# Reshaping a nanobody interface against an EthD family reductase

The target, an EthD family reductase: MSKTLIMVMVEKPESVSDNEFNRLYSDDHIPALLGVPGVHGAKRYKLNKVDGDLDVPTYFALYEVDSAETRSSEAWQTAANSGEWADKVRPLITKRMAITLDPID

The starting binder, a nanobody (VHH): QVQLQESGGGLVQPGGSLRLSCAASGSTVRNNYVGWYRQAPGKQREPVAISLSSGKLIYAEPVKGRFTISRDNAQNKVYLQMNSLKPEDTAVYYCWLDSLKGDPLSWGQGTQVTVSS

Modelled complex:
Amino acid sequence: MSKTLIMVMVEKPESVSDNEFNRLYSDDHIPALLGVPGVHGAKRYKLNKVDGDLDVPTYFALYEVDSAETRSSEAWQTAANSGEWADKVRPLITKRMAITLDPID
Amino acid sequence: QVQLQESGGGLVQPGGSLRLSCAASGSTVRNNYVGWYRQAPGKQREPVAISLSSGKLIYAEPVKGRFTISRDNAQNKVYLQMNSLKPEDTAVYYCWLDSLKGDPLSWGQGTQVTVSS
Repeated sequence: MSKTLIMVMVEKPESVSDNEFNRLYSDDHIPALLGVPGVHGAKRYKLNKVDGDLDVPTYFALYEVDSAETRSSEAWQTAANSGEWADKVRPLITKRMAITLDPID
Repeated sequence: QVQLQESGGGLVQPGGSLRLSCAASGSTVRNNYVGWYRQAPGKQREPVAISLSSGKLIYAEPVKGRFTISRDNAQNKVYLQMNSLKPEDTAVYYCWLDSLKGDPLSWGQGTQVTVSS
């Protein structure tokens, strides 16, 4: 069955190295969010290119979720504010966007 | 939806003090990330002092021991006490809030701080 997708896009803070940013995102933040009820999968991407006139952040995380409300739940809020990510990266993020996509089929 | 309004900037002599205030509406400062960034002419915007959602405080190295961030959750405000000001502190100071509830990151319009003889 197709699931709702939440796409979170963030710009890496200049003061955080690529290796540390990616380590904390993949090894700390993503696993915490995968424990949230209604989250079924997560996969990270780096922007390759934009065709068109669109200004978007460089790093993408796509989450398969039960519904649009999953990201606004207390469980998500708690998980997103946990671990080393919450202390070392999130306070330095100056640009973030999120898009929710519902399945057609 | 979230609005941040800074105040308290101005012209001050080296060694002087200023207190910046940020009033938030549309979201609470309680339990969210809040703080101050600054941008000097010709430079990128940089973090100055951040209060984490946990209440832990992070300061940029150049301001440690001179600046103090604090919250007033009851009045929904964030403050930056700036002591022992130096010409290098001259910048526009921005209030910043990152809500845990999925709201967009929020910025104030900025307040100018000028440290000059």

Residues are numbered sequentially along each chain, not by an antibody scheme. All structures and binding effects described here were computed, and however reasonable they look, none was measured.

The site on the target combined helical residues, including Gln77, Asn81, Asp87, Arg90 and Pro91, with a stretch from Ile93 to Arg96 where a loop ran into a strand. The binder met the helical part with Tyr33 of CDR1, Leu52 of CDR2 and Leu100 of CDR3. Also in CDR3, Asp98 paired with target Arg90 and Arg96, while Leu105 lay along the loop and strand. Each new design was made from, and compared with, the best so far, called the working design.

## CDR3 beside the target's strand

The first design, K56N+L105W, ranked far worse than the start. Binder Lys56 had only grazed target Asp87, whereas binder Leu105 had rested against target Ile93, Thr94, Lys95 and Arg96. The variant could not be placed reliably on the target. Crowding by tryptophan was a plausible cause, but this design did not separate the substitutions.

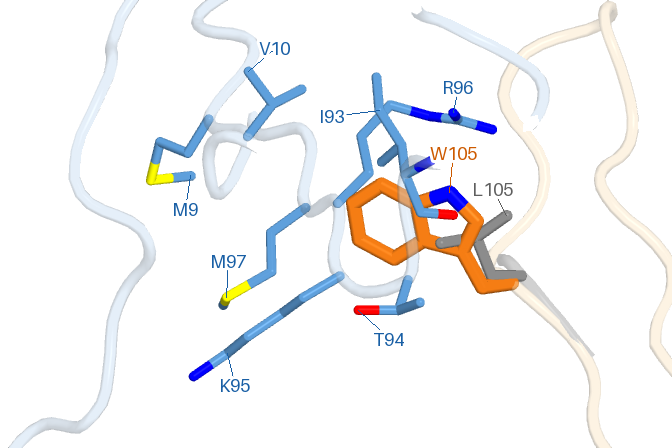
L105W laid onto the earlier pose, with the old side chain gray, the new one orange, and target residues, including Met9, Val10 and Ile93 to Met97, blue. Here and below, any dashes link polar atoms that lie close in one sampled model; the discussion ignores those that don't recur across predictions.

G102Q was predicted to diminish binding. Binder Gly102 had scarcely reached target Arg71, and glutamine both leaned on that residue and hydrogen-bonded to it. Elsewhere, however, binder Ile50 left target Pro91 and binder Lys101 left target Gln77. The local gain may have cost more in overall fit than it returned.

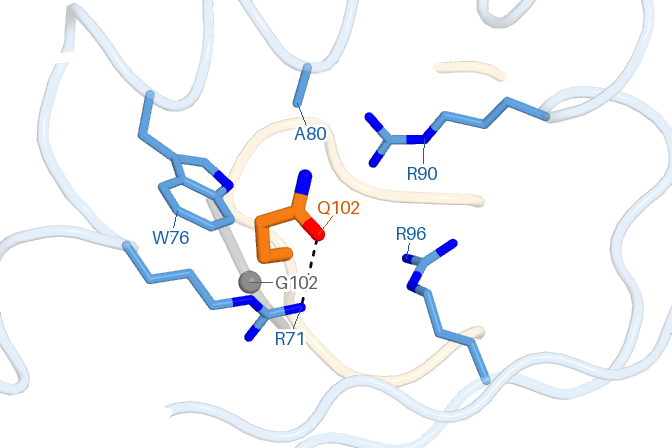
G102Q with target Arg71, Trp76, Ala80, Arg90 and Arg96.

L105I ranked better and became the working design. Isoleucine covered the same target stretch as leucine, Ile93 to Arg96, and binder framework residue Trp107 gained a hydrogen bond to the backbone of target Thr94. Isoleucine matches leucine in size but branches closer to the backbone, a shape that perhaps let this edge settle more snugly.

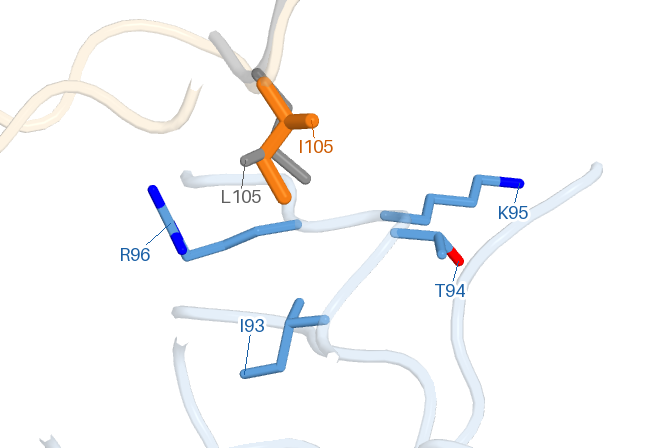
L105I with target Ile93, Thr94, Lys95 and Arg96.

## Around target Asn81, Asp87 and Arg90

L52P+L100K was inferior by the score. Binder Leu52 had touched target Asp87 and Pro91, but proline reached only the latter. Binder Lys100 kept leucine's contact with target Asn81 and added a hydrogen bond through its own backbone. Meanwhile, binder Tyr33 lost its packing against target Asn81 and its bond to the backbone of target Ala86, and binder Ser53 lost its bond to target Asn81. Either substitution could have been responsible.

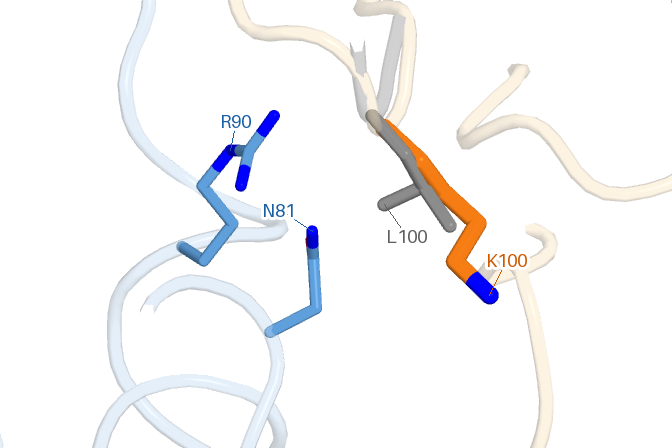
L100K with target Asn81 and Arg90.

With D98E, the nanobody was expected to be a far weaker binder. Its Asp98 had formed salt bridges with target Arg90 and Arg96, and the glutamate variant gave no trustworthy bound structure. Glutamate keeps the charge but adds a methylene group, so this spot probably depended on the exact reach of the carboxylate.

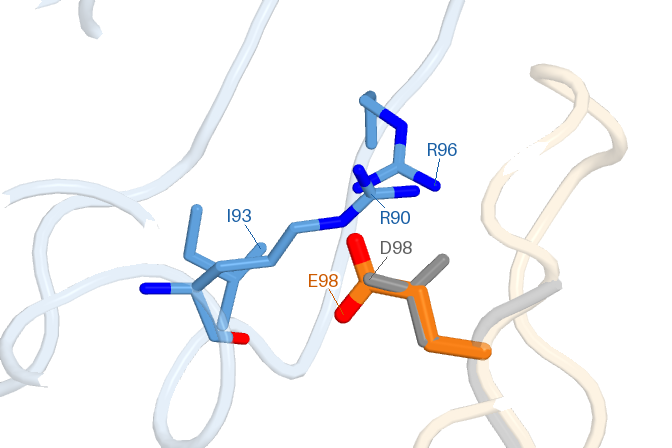
D98E laid onto the earlier pose, with target Arg90, Ile93 and Arg96.

L52D ranked worse. Leucine's packing against target Asp87 and Pro91 gave way to a negative charge close to that same aspartate. Repulsion and the loss of nonpolar contact likely outweighed a new contact between binder Ile58 and target Pro91.

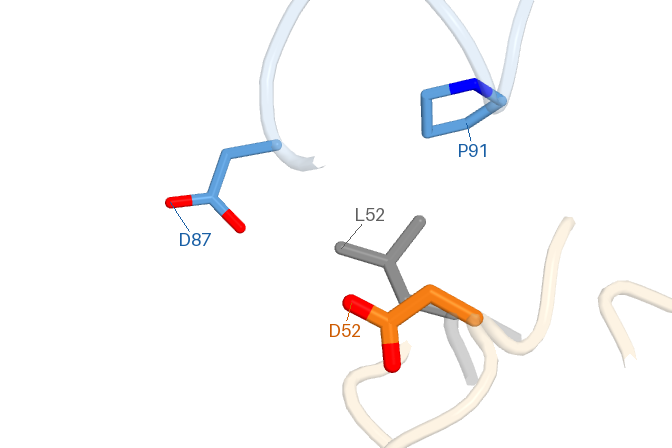
L52D with target Asp87 and Pro91.

The substitution L100H was predicted to diminish binding. Where leucine had rested on target Asn81, histidine lay against target Gln77 and hydrogen-bonded to it, while its backbone bonded to target Asn81. The backbone of binder Asp103 also gained a bond to target Arg96. The price, possibly the larger effect, was the loss of bonds from binder Tyr33 to the target's Ala86 backbone and from binder Ser53 to target Asn81.

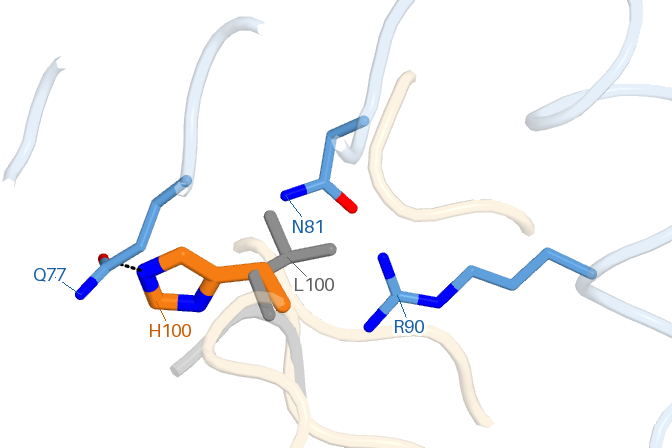
L100H with target Gln77, Asn81 and Arg90.

Y33N+I105L was far inferior by the score. Binder Tyr33 had spread across target Asn81, Arg90 and Pro91, with hydrogen bonds to target Asn81 and Ala86; the shorter asparagine merely brushed target Asn81 and Arg90. Binder Leu52 also lost touch with target Asp87. The restored leucine at binder position 105 kept isoleucine's partners, yet had already ranked below isoleucine, so both substitutions may have contributed.

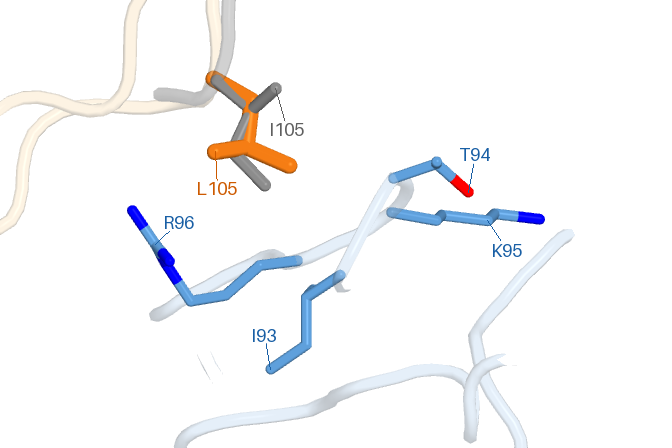
I105L with target Ile93 to Arg96.

## The tip of CDR3

S99N+G102D ranked about level with the working design, which stayed in place. Binder Asn99 kept serine's backbone hydrogen bond to target Arg90. Unlike the glycine it replaced, binder Asp102 engaged extensively, forming salt bridges with target Arg71, Arg90 and Arg96 and hydrogen bonds to target Arg71 and Trp76. The backbone of binder Asp103 bonded to target Arg96, while binder Ile105 lost contact with target Ile93. The contacts alone did not explain the tie, though the cost of stripping water from charged groups can cancel the benefit of pairing them.

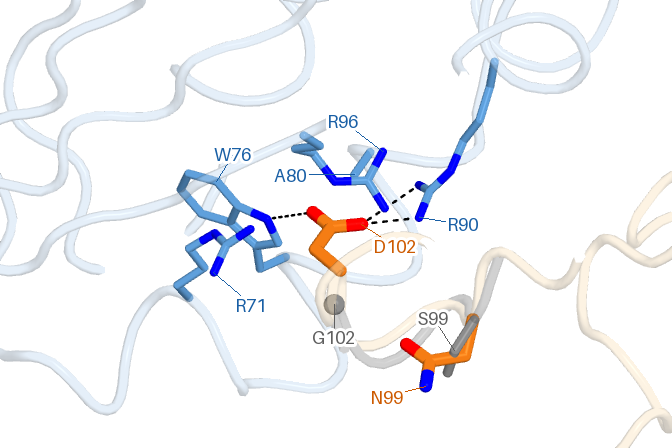
S99N+G102D with target Arg71, Trp76, Ala80, Arg90 and Arg96.

L100Y+D103G was predicted to boost binding, and both substitutions joined L105I in the working design. Binder Tyr100 extended leucine's coverage of target Asn81 to target Gln77, and its backbone bonded to the asparagine. Binder Gly103 made a backbone hydrogen bond to target Arg96, which aspartate had only skimmed. Binder Tyr33 gave up its links to target Ala86 and Pro91, and binder Ser53 its bond to target Asn81.

Both new backbone bonds had also appeared in designs that ranked worse, so they were unlikely to be the whole explanation. The broad aromatic ring, the flexibility of glycine, or both may have helped.

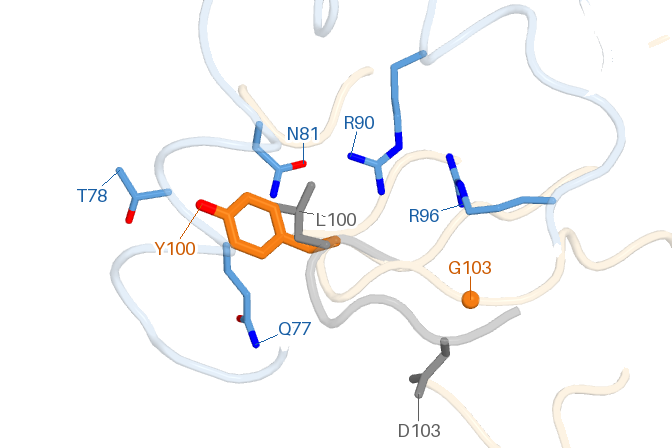
L100Y+D103G with target Gln77, Thr78, Asn81, Arg90 and Arg96.

S99H ranked worse than this new working design. Histidine preserved serine's backbone hydrogen bond to target Arg90, and the backbone of binder Tyr100 gained a bond to the same arginine. Nothing in these contacts accounted for the decline.

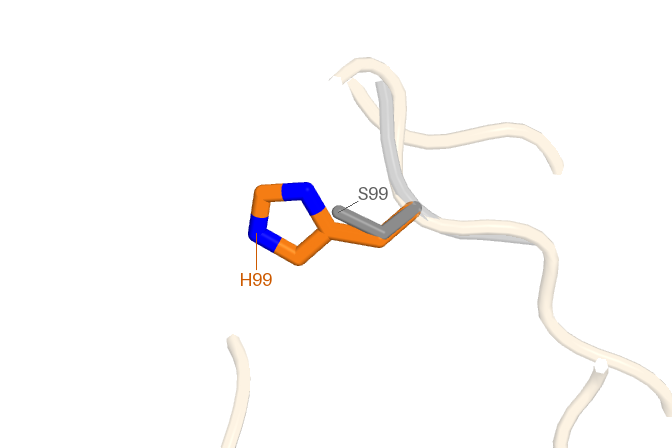
S99H, with no target residue near enough to be drawn.

## Along target Ile93 to Arg96

I105Y was expected to make a much weaker binder. Isoleucine had fitted along target Ile93 to Arg96, whereas tyrosine left the binding arrangement uncertain. Its ring may have been too bulky, or its hydroxyl poorly accommodated.

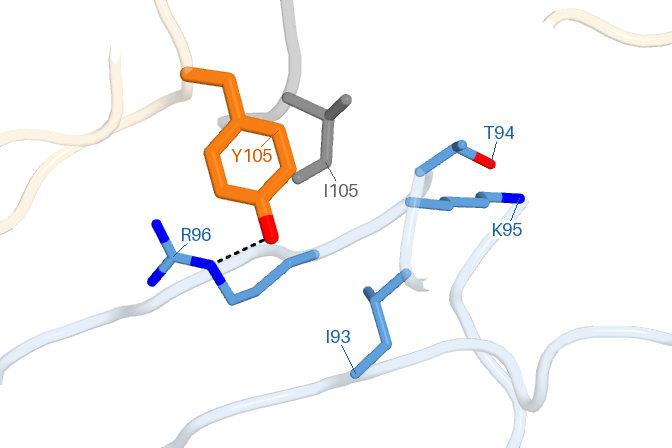
I105Y with target Ile93, Thr94, Lys95 and Arg96.

I105F ranked far worse as well, with no dependable model to show what replaced isoleucine's contacts. Because phenylalanine lacks tyrosine's hydroxyl, the result pointed toward the size and shape of the ring.

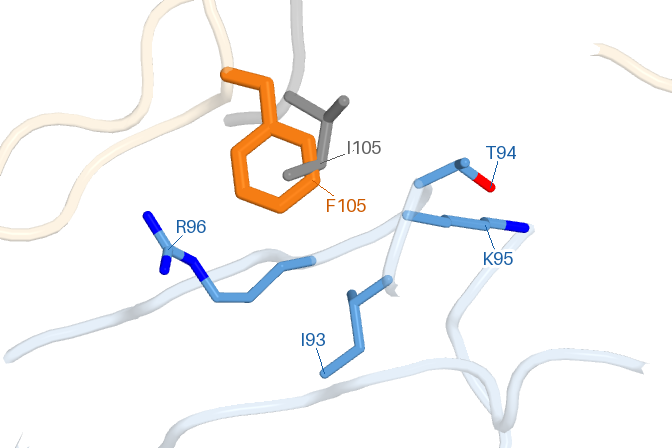
I105F with target Ile93 to Arg96.

I105W was predicted to diminish binding sharply, and again no reliable complex emerged. This time tryptophan came without K56N, so it was sufficient for a large loss in this background. Together, the aromatic variants suggested that the space isoleucine filled beside the target's strand was tight.

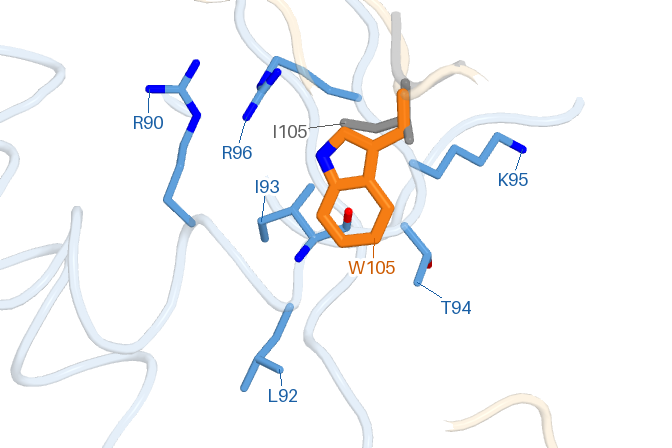
I105W laid onto the earlier pose, with target Arg90 and Leu92 to Arg96.

## Across the helical face and the strand

L52Y was far inferior by the score. Tyrosine exchanged leucine's contacts with target Asp87 and Pro91 for target Asn81 and Ala86, hydrogen-bonding to the latter's backbone. Binder Ser53 regained its bond to target Asn81, but binder Trp96 lost its hold on target Pro91 and Ile93, and binder Ser99 its backbone bond to target Arg90. The larger CDR2 residue apparently shifted the binder enough to loosen CDR3.

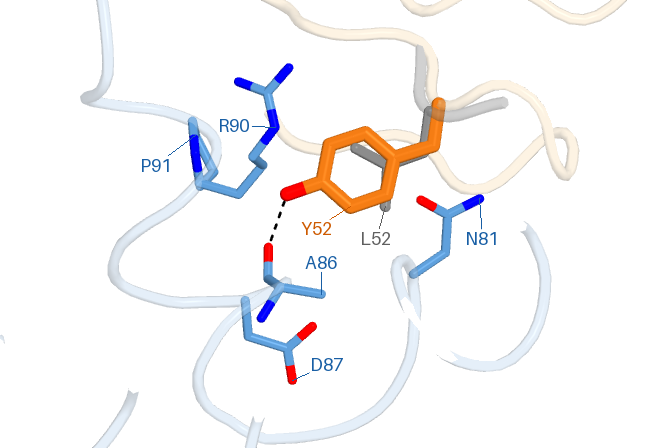
L52Y, with the old binder laid onto the new pose, beside target Asn81, Ala86, Asp87, Arg90 and Pro91.

The reversion I105L ranked worse. Leucine still lay against target Ile93, Thr94 and Lys95, but no longer against target Arg96. Binder Trp96 and Trp107 also lost their hydrogen bonds to the target backbone at Ile93 and Thr94, respectively. This mirrored L105I and supported the idea that isoleucine helped to position its neighbors.

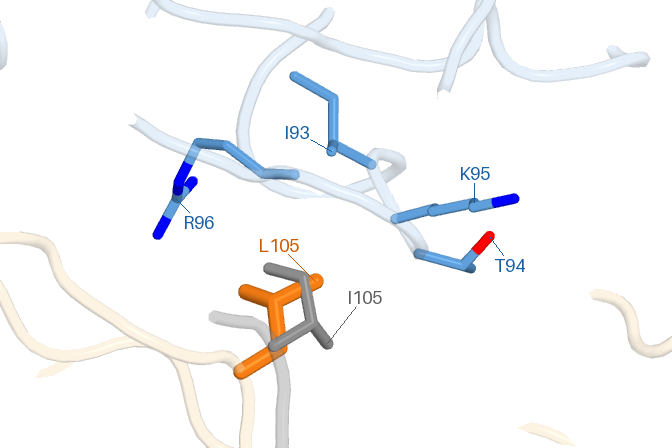
I105L with target Ile93, Thr94, Lys95 and Arg96.

Y33Q+Y100D was expected to be a far weaker binder. Both binder tyrosines had touched and hydrogen-bonded to target Asn81, and neither replacement did. Binder Gln33 retained only target Arg90, and binder Asp100 only target Gln77. Uncovering target Asn81 probably cost more than added packing between binder Asp98 and target Arg90 could repay, though each substitution's share was unknown.

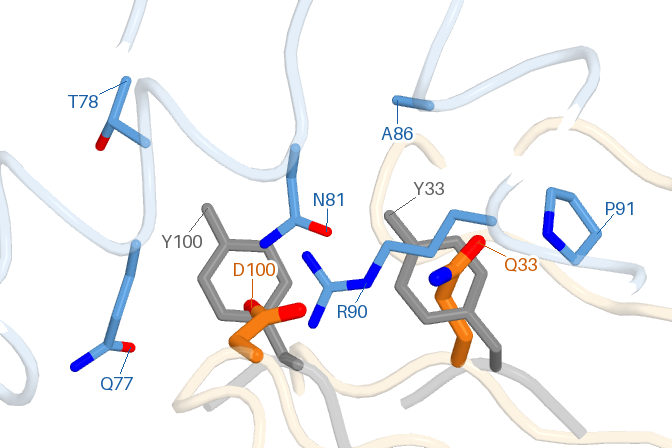
Y33Q+Y100D with target Gln77, Thr78, Asn81, Ala86, Arg90 and Pro91.

## The whole interface

The best design overall carried L100Y+D103G+L105I. It ranked far better than the start, and its interface was predicted with confidence.

Its sequence: QVQLQESGGGLVQPGGSLRLSCAASGSTVRNNYVGWYRQAPGKQREPVAISLSSGKLIYAEPVKGRFTISRDNAQNKVYLQMNSLKPEDTAVYYCWLDSYKGGPISWGQGTQVTVSS

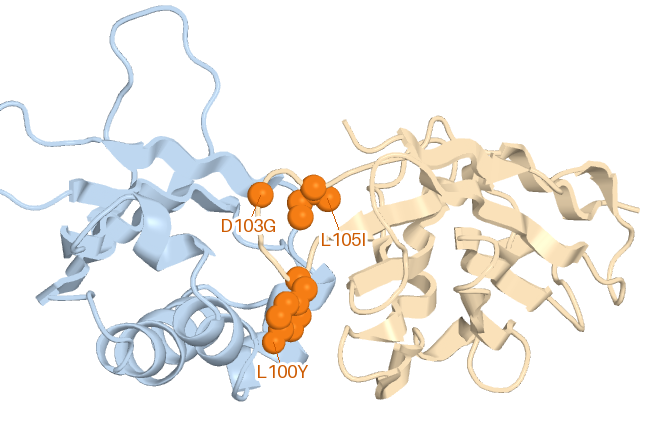
The whole final complex, with the target pale blue, the binder pale orange, and side chains that differ from the start as orange spheres.

## What this target wants from a binder

The predictions favored a compact, branched hydrophobic residue at binder position 105, with isoleucine ahead of leucine, flanked by binder Trp96 and Trp107 bonding to the target backbone. They favored a short acid, aspartate, at binder position 98 to meet target Arg90 and Arg96, and leucine at binder position 52 against target Asp87 and Pro91. Around target Asn81 they preferred tyrosines at binder positions 33 and 100, together with binder Gly103 near target Arg96, although that evidence came from paired substitutions.

The binder changes to avoid, by the same predictions, were aromatic rings at 105, a longer acid at 98, aspartate or tyrosine at 52, and smaller polar residues in place of both tyrosines. Histidine at 99 or 100 and glutamine at 102 were also disfavored despite bringing new hydrogen bonds. On this surface, a side chain's fit appeared to matter more than the polar contacts it could add.